# Mutations in a nanobody against methylated-DNA-protein-cysteine methyltransferase

The target was methylated-DNA-protein-cysteine methyltransferase, a DNA repair enzyme. The site spanned several helices, neighbouring loops and the C-terminal tail.

Target sequence: MAILNGSCRLDLWYVHVAWQDDLVYRVRFAREGIAGSVPEEILRYCAGRPADLSSLRSIATEGETTFAKIYRAVRAIPCGETVTYGEVARMVGTAPRAVGAAMARNPTPIVVPCHRVVAKAGIGGFSPDLAIKETLLALERRGDVCTLEKRGVNR

Starting nanobody: EVQLVESGGGVVQPGRSLRLSCAASGFTFSYSSMHWVRQAPGKGLEWIGNINFIGSTKYNPSLKSLVTISRDDSTNTLYLQMNSLRAEDTAIYYCARAGYTFDGGVWYSYLDSWGKGTLVTVSS

A model of the two together, with the target as the first chain:
């Protein structure tokens, strides 16, 4: 079966998704859309509706590289929570700037929720535009988006 | 440097209400999960509840009907509203920030930064 390509709206941006079944190969942000469908849960999430993105897999979390380990930890951050670059880095035994590099190169944002990784004293960065990170965090502040997600952070 | 400064404590009569404040600095308050904990004289720490960055709250079941946690991200301030105070509510009240550690594929929270506390005395 061929890889599907489509887009959906996110505020002033379009979210382009390359995917097959439940496996997501690429998510990117662009100012213009394309014809084609996206996974239903991504469509719901971008519309600010209840979504459970754990039903999708990301190619970025597969394998044994340091980046794949970082992406698996980031994917485990629940909707409505954030962690710092330092907290992620401590898990891997590396520097926060290396986590920052992994976040900047994330091939599947939203599914691997790099917007939930923040600096100790600020929002941190986001490619291609910090305004997208602000939009994603604001979307999650509404509360409805996060109501279907599985329980994540334990005490 | 993370700083948490509680205020609003004092002597209050039984049955009255009191709102405590916690001023936060040195970290991104608006993206943090925040907690209230208290310690009565001669007792251990008692968790009151938390509020995450989206405003979702959880409470100690024994206190759920008596307390409300809220936040104001524009002033970096955490609040604890307490109602119908009783003598057993006499305690030092602390605010605390959640930190996180990752183990076995799951994030665990712990309280990584604490204020010095504010004393509430409920006395007739």
């Amino acid at each position: 079966m061929a890889i599907l390509n489509g887009s959906c709206r996110l505020d002033l941006w379009y979210v382009h998704v390359a995917w097959q079944d439940d496996l997501v190969y690429r998510v990117r942000f662009a100012r213009e859309g394309i014809a084609g469908s996206v996974p239903e849960e991504i469509l719901r999430y971008c519309a600010g509706r209840p979504a459970d993105l754990s039903s999708l897999r990301s190619i970025a979390t597969e394998g044994e590289t340091t980046f794949a380990k970082i992406y698996r930890a980031v994917r485990a951050i629940p909707c409505g929570e954030t962690v710092t670059y330092g907290e992620v880095a401590r898990m891997v035994g590396t520097a926060p700037r290396a986590v920052g590099a992994a976040m900047a190169r994330n091939p599947t944002p939203i599914v691997v929720p790099c917007h939930r990784v923040v600096a100790k004293a600020g929002i941190g960065g986001f490619s291609p535009d910090l305004a997208i990170k602000e939009t994603l965090l604001a979307l999650e502040r509404r509360g409805d988006v996060c109501t279907l997600e599985k329980r994540g952070v334990n005490r | 440097e993370v700083q948490l400064v509680e205020s609003g404590g004092g002597v209050v009569q039984p049955g009255r209400s009191l709102r405590l404040s916690c001023a936060a600095s040195g970290f991104t308050f608006s993206y943090s999960s925040m907690h209230w904990v208290r310690q009565a004289p001669g007792k251990g720490l008692e968790w009151i509840g938390n509020i995450n960055f989206i405003g979702s709250t959880k409470y100690n079941p024994s206190l759920k009907s008596l307390v409300t946690i809220s936040r104001d991200d524009s002033t970096n301030t955490l609040y604890l509203q307490m109602n119908s105070l009783r003598a057993e509510d006499t305690a030092i009240y602390y605010c605390a920030r959640a930190g996180y550690t990752f183990d076995g594929g799951v994030w665990y929270s712990y309280l990584d930064s604490w204020g010095k506390g504010t004393l509430v005395t409920v006395s007739s």

All structures and binding outcomes were computed, and none was checked by experiment. Numbering is sequential along each chain, not by an antibody scheme.

## G99H, F102G, S109F

In CDR3, F102 lay against target A73, A76 and M91, while G99 grazed target E87 and S109 the tail. The mutant was predicted to bind far less avidly than the starting design and was dropped. It had no reliable pose, leaving the cause unclear.

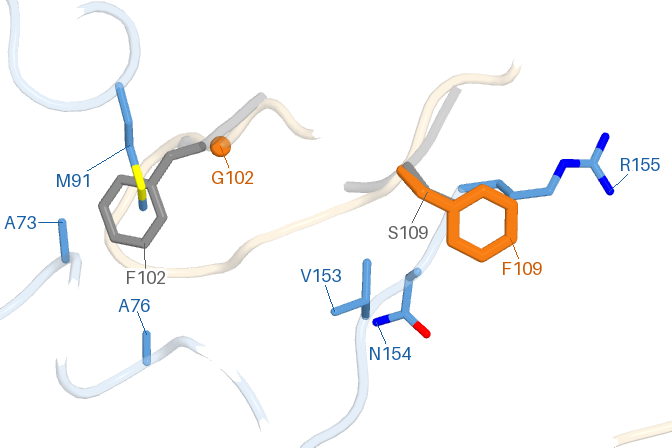
F102G and S109F (old side chains gray, new orange) with target A73, A76, M91 and V153–R155 (blue). The close-ups each come from a single predicted structure, whose polar contacts are dashed; a bond that most other predictions lack is treated as absent in the text.

## N50I, N52I, F102D

In CDR2, N50 had no steady partner and N52 grazed target G80 and E81; F102 met target A73, A76 and M91. Together, the mutations sharply lowered predicted affinity and were discarded. No dependable pose emerged. Charge on a nonpolar patch may have contributed.

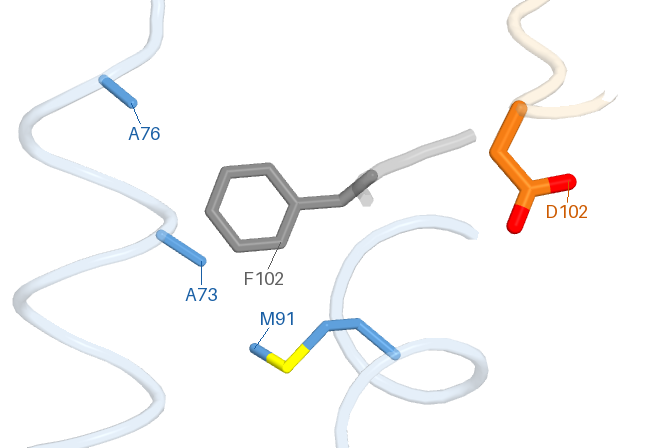
F102D, overlaid on the earlier pose, with target A73, A76 and M91.

## Y31E, N52P, F53I

CDR1's Y31 touched target V118, I123 and L137. Beside the lightly engaged N52, CDR2's F53 covered target G80–T82 and L137. The predicted consequence was greatly weakened binding, and the starting design stayed. The pose was uncertain, though losing both rings plausibly cost packing.

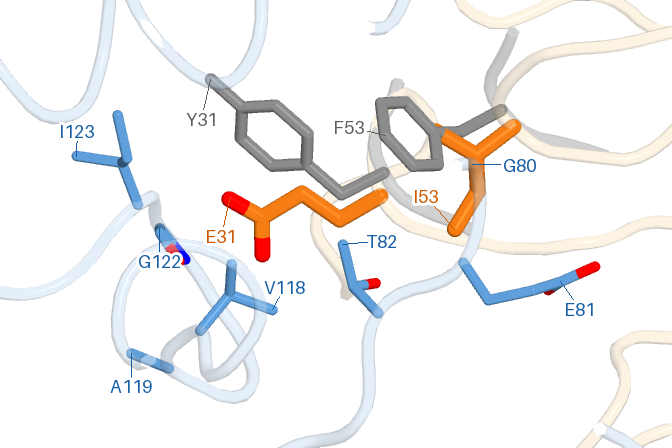
F53I and Y31E, overlaid on the earlier pose, with target G80–T82, V118 and I123.

## I54D

CDR2's I54 nestled among target G80, E140, R141 and C146. The aspartate mutant was expected to bind far less avidly and was rejected. It found no convincing pose; the carboxylate probably sacrificed nonpolar contact and repelled E140.

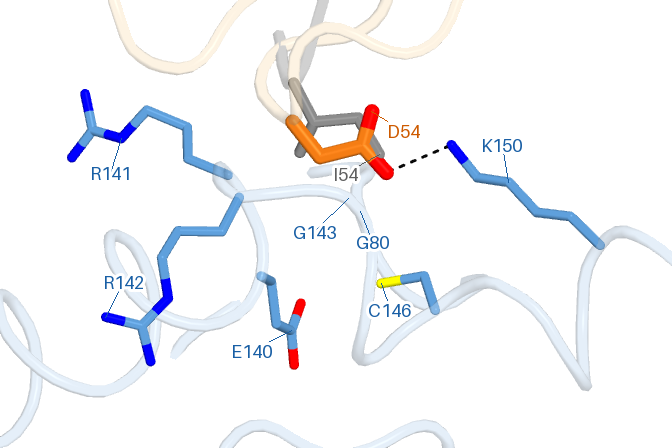
I54D with target G80, E140, R141 and C146.

## T28L, G105S, S109F

CDR1's T28 hydrogen-bonded to the backbone of target K120 and G122. In CDR3, G105 grazed target A76 and S109 the tail. Relative to the starting design, these mutations raised predicted affinity, and all were carried forward.

L28 traded the hydrogen bonds for packing against target V118, G122 and I123. F109 covered target V153–R155 and made a backbone hydrogen bond with N154, while S105 remained peripheral. Binder Y31 also gained contact with target R141, and binder W107 with target M91. Broader packing probably helped, although no mutation was tested alone.

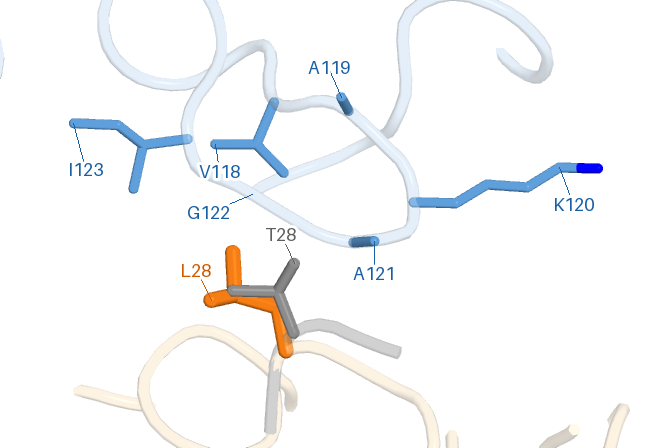
T28L with target V118, K120, G122 and I123.

## Y100R

CDR3's Y100 hydrogen-bonded to target E81 and rested on V83, E87 and V153. The modelled result was much weaker binding, so tyrosine stayed. No reliable pose formed. Despite the nearby acids, arginine apparently could not replace the ring's fit.

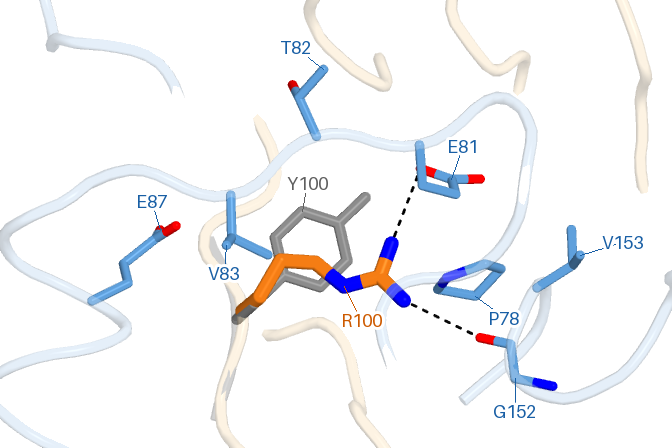
Y100R with target E81, V83, E87 and V153.

## T101L

CDR3's T101 only brushed target M91. The mutant was predicted to bind about as avidly as the best design so far and was not adopted. Leucine packed against M91, but that added contact seemed to matter little.

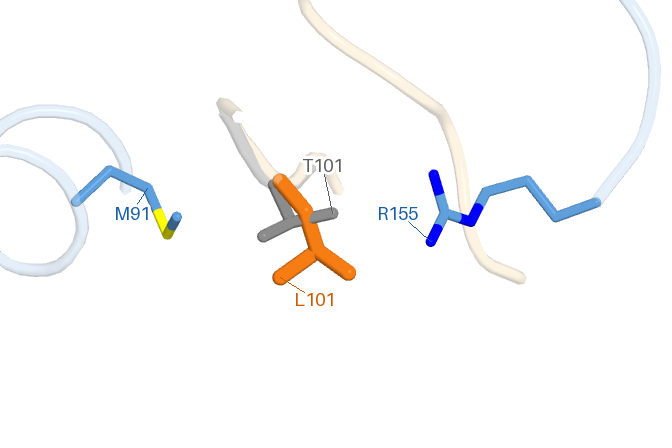
T101L with target M91 and R155.

## I54Y

Tyrosine replaced the CDR2 isoleucine lodged among target G80, E140, R141 and C146. Computed affinity fell far below that of the best design so far, which was retained. The pose was unresolved; the ring may have been too bulky.

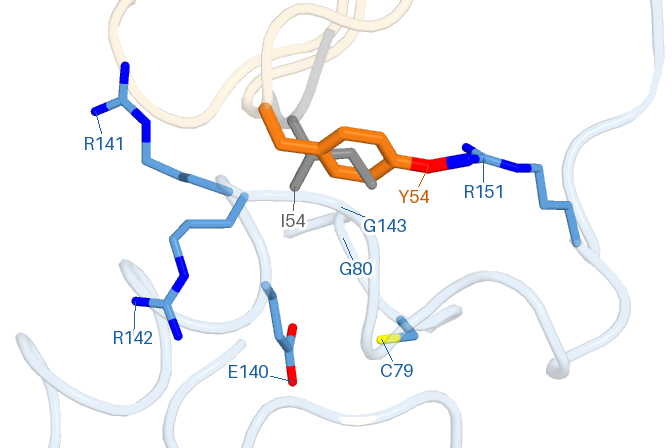
I54Y with target G80, E140 and R141.

## Y31I

Binder Y31 leaned on target I123, L137 and R141. The predicted consequence was essentially preserved binding, and tyrosine stayed. I31 kept the backbone hydrogen bond to target T82 and reached V118, which binder L28 released. A nonpolar side chain apparently sufficed here.

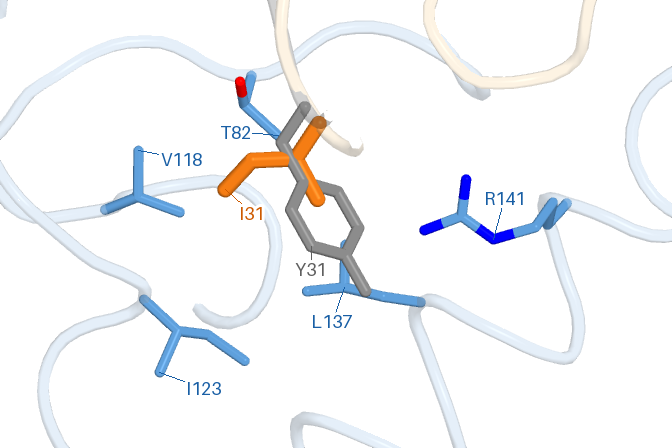
Y31I with target T82, V118, I123, L137 and R141.

## K58I, G99H, F102G

CDR2's K58 skimmed target G152 and V153. Binder G99 grazed target E87, and F102 covered target A73, A76 and M91. The mutant was expected to bind more avidly and became the best design so far.

The new residues made only glancing contacts. Elsewhere, binder N52 packed against target G80, binder F53 gained a backbone hydrogen bond to it, and binder D112 no longer sat near the like-charged target E87. The benefit may therefore have been indirect. This design contained all the first mutant's changes, suggesting that their effect depended on the surrounding sequence.

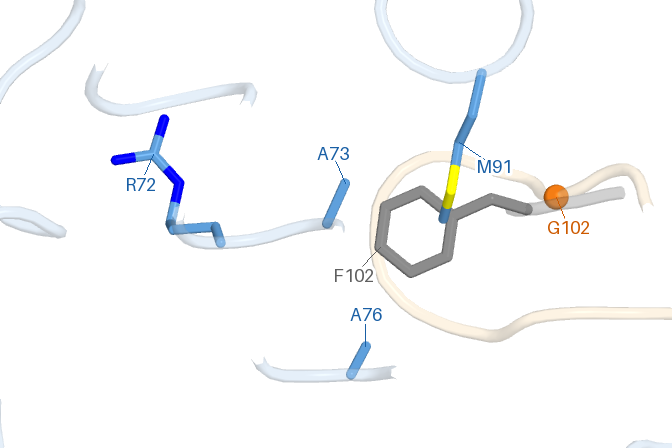
F102G with target R72, A73, A76 and M91.

## Y108N

CDR3's Y108 lay along target N154 and R155. Against the best design so far, asparagine greatly lowered predicted affinity and was rejected. It merely brushed target G152 and V153, probably being too small to support the tail.

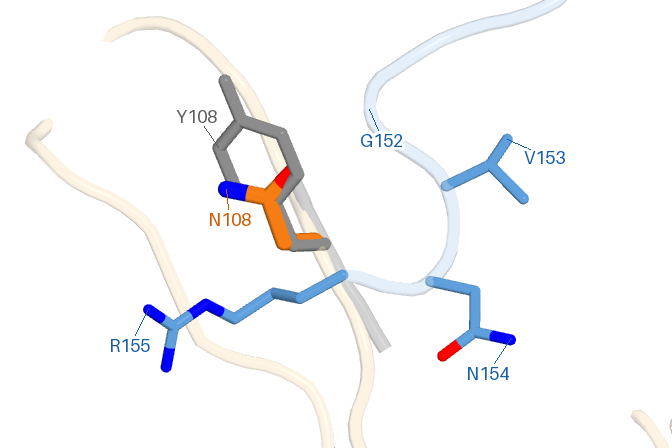
Y108N with target G152–R155.

## F27E, S33T, Y108F

In CDR1, F27 grazed target K120 and S33 hydrogen-bonded to target E81; binder Y108 rested on the tail. Modelled binding was roughly preserved, and the mutations were not kept. E27 stayed peripheral, T33 retained the hydrogen bond and F108 still met target R155. The hydroxyl at 108 thus seemed dispensable.

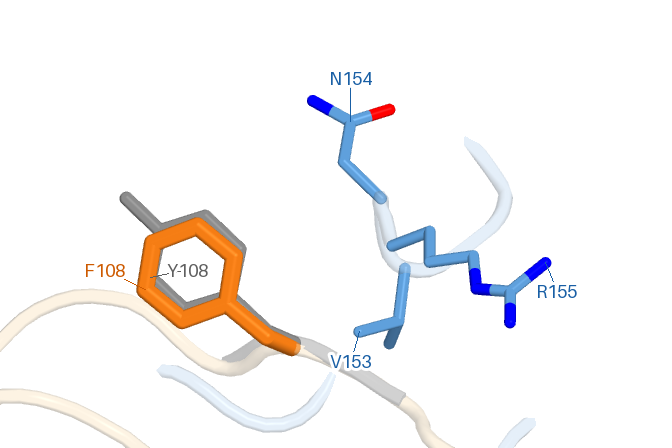
Y108F with target V153, N154 and R155.

## L28Q, F53E, G102M

Binder L28 touched target V118, G122 and I123, F53 covered target G80–T82 and L137, and G102 skimmed target M91. The mutant was predicted to bind far less avidly and was dropped. No trustworthy pose remained. Lost nonpolar packing and a new acid near target E81 were plausible causes.

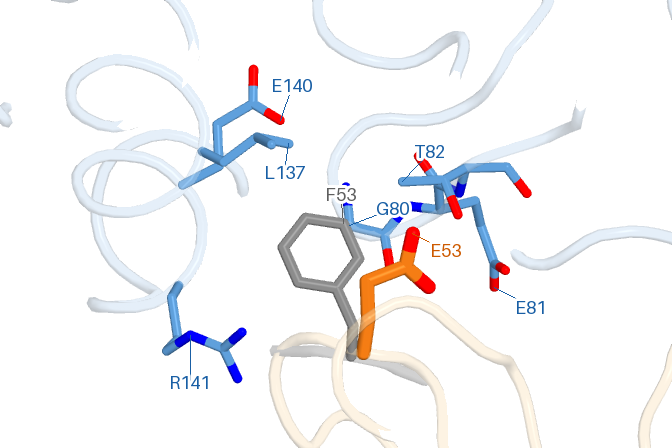
F53E, overlaid on the earlier pose, with target G80–T82, L137 and E140.

## H99G

This reversion removed a CDR3 histidine that scarcely reached target E87. It raised predicted affinity over the best design so far and was carried forward. The contacts did not explain why: glycine also just grazed E87, and binder D112 again approached that acid. Glycine may have eased the loop's conformation.

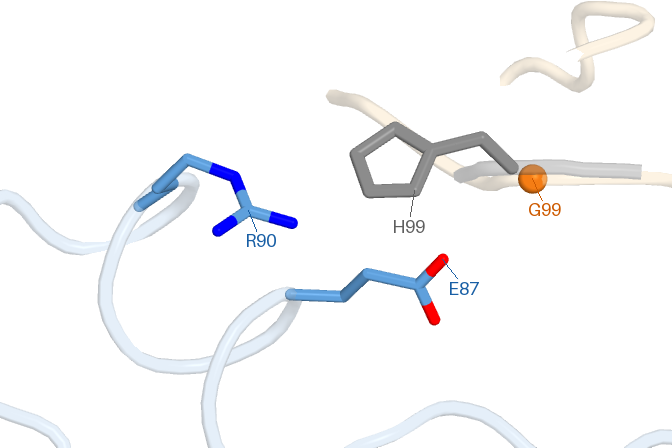
H99G with target E87 and R90.

## S33P, Y100I, G104Q

Binder S33 and Y100 both hydrogen-bonded to target E81, while CDR3's G104 brushed target M91. The computed consequence was severely weakened binding, and the mutant was discarded. It lacked a settled pose, possibly because neither proline nor isoleucine could supply those hydrogen bonds.

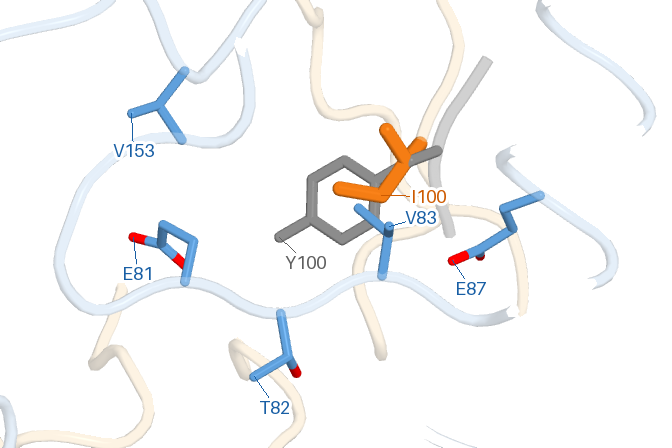
Y100I with target E81, V83, E87 and V153.

## S33K

Lysine replaced the CDR1 serine that hydrogen-bonded to target E81. The mutant was expected to bind less avidly than the best design so far, so serine stayed. K33 formed a salt bridge with E81, but binder Y108 lost its packing against target R155. Accommodating the longer side chain may have cost more than the bridge returned.

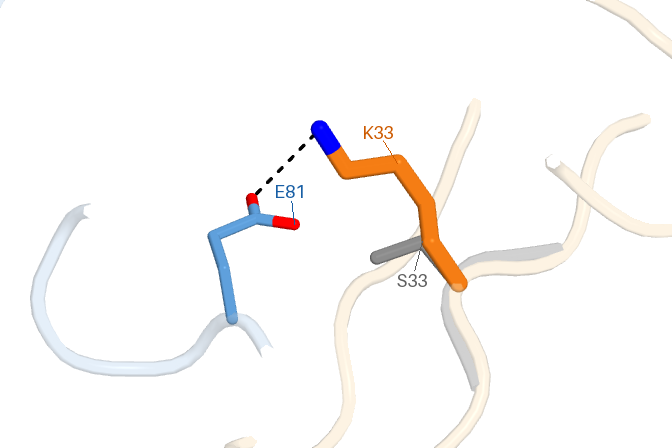
S33K with target E81.

## F53L

Binder F53 spanned target G80–T82 and L137. Leucine sharply lowered modelled affinity and was rejected. It touched target G80, E81 and R141 but lost T82, L137 and the backbone hydrogen bond to G80. Binder N52 also lost its bond to G80, suggesting that the ring helped seat CDR2.

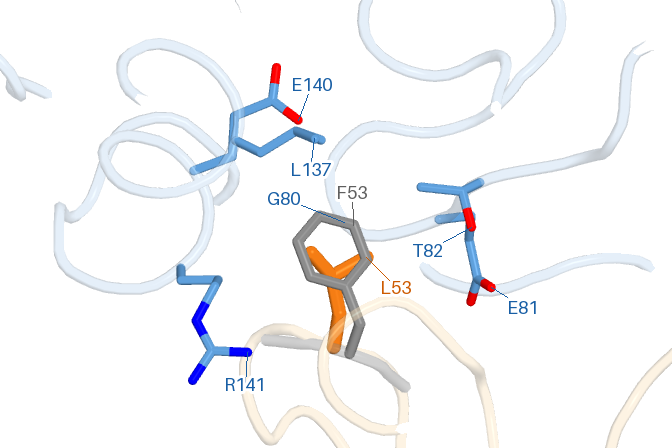
F53L with target G80–T82, L137 and R141.

## Y31S, V106L, F109W

Binder Y31 contacted target T82, I123, L137 and R141. In CDR3, V106 grazed target M91 and F109 covered the tail. The predicted consequence was much weaker binding, and none of the mutations was kept.

S31 retained only its backbone hydrogen bond to target T82, L106 remained peripheral, and W109 still held the tail. Binder F53 lost its backbone bond to target G80. Lost packing at 31 was a plausible cause, but was not isolated.

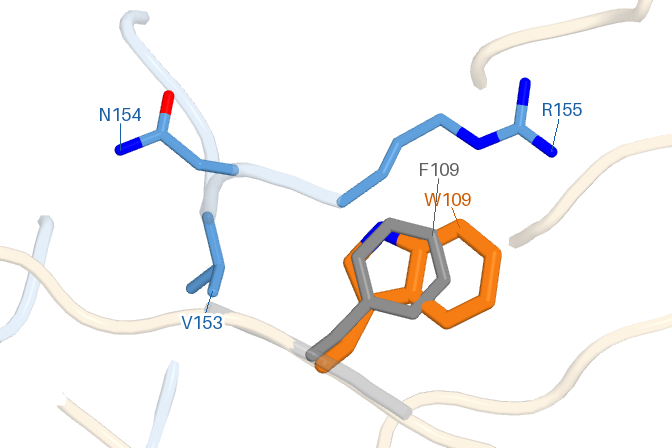
F109W with target V153, N154 and R155.

## The final design: T28L, K58I, F102G, G105S, S109F

The best design overall came from the H99G reversion. It had a confidently modelled interface and was predicted to bind far more strongly than the starting nanobody.

Final sequence: EVQLVESGGGVVQPGRSLRLSCAASGFLFSYSSMHWVRQAPGKGLEWIGNINFIGSTIYNPSLKSLVTISRDDSTNTLYLQMNSLRAEDTAIYYCARAGYTGDGSVWYFYLDSWGKGTLVTVSS

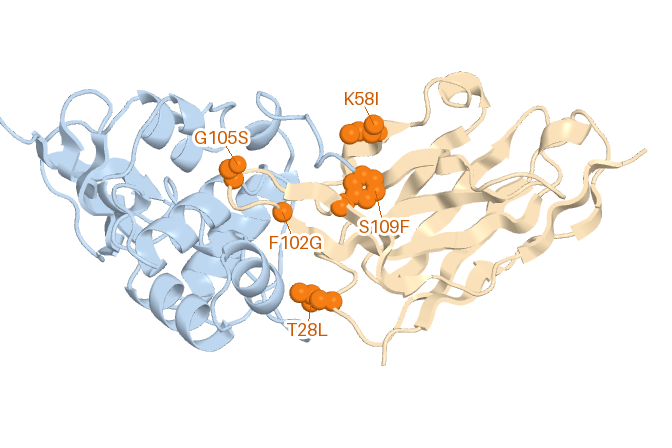
The final complex, with the target pale blue, the binder pale orange and side chains differing from the start as orange spheres.

## What this target wants from a binder

The predictions favored closely fitted nonpolar side chains around target G80, I123, L137 and R141: phenylalanine at binder position 53, isoleucine at 54, and tyrosine or isoleucine at 31. Leucine at 28 accompanied a gain. Target E81 was best served by tyrosine at 100 and a small hydroxyl residue at 33, and the tail by aromatic rings at 108 and 109. Glycine was preferred to histidine at 99. Binder W107 packed broadly across the target's helices and framework D73 formed a salt bridge with target R141, but neither was varied.

The predictions argued against shrinking the side chain at 53 or 108, placing an acid or a large ring at 54, and introducing long basic residues at 33 or 100 simply because the target has acids nearby.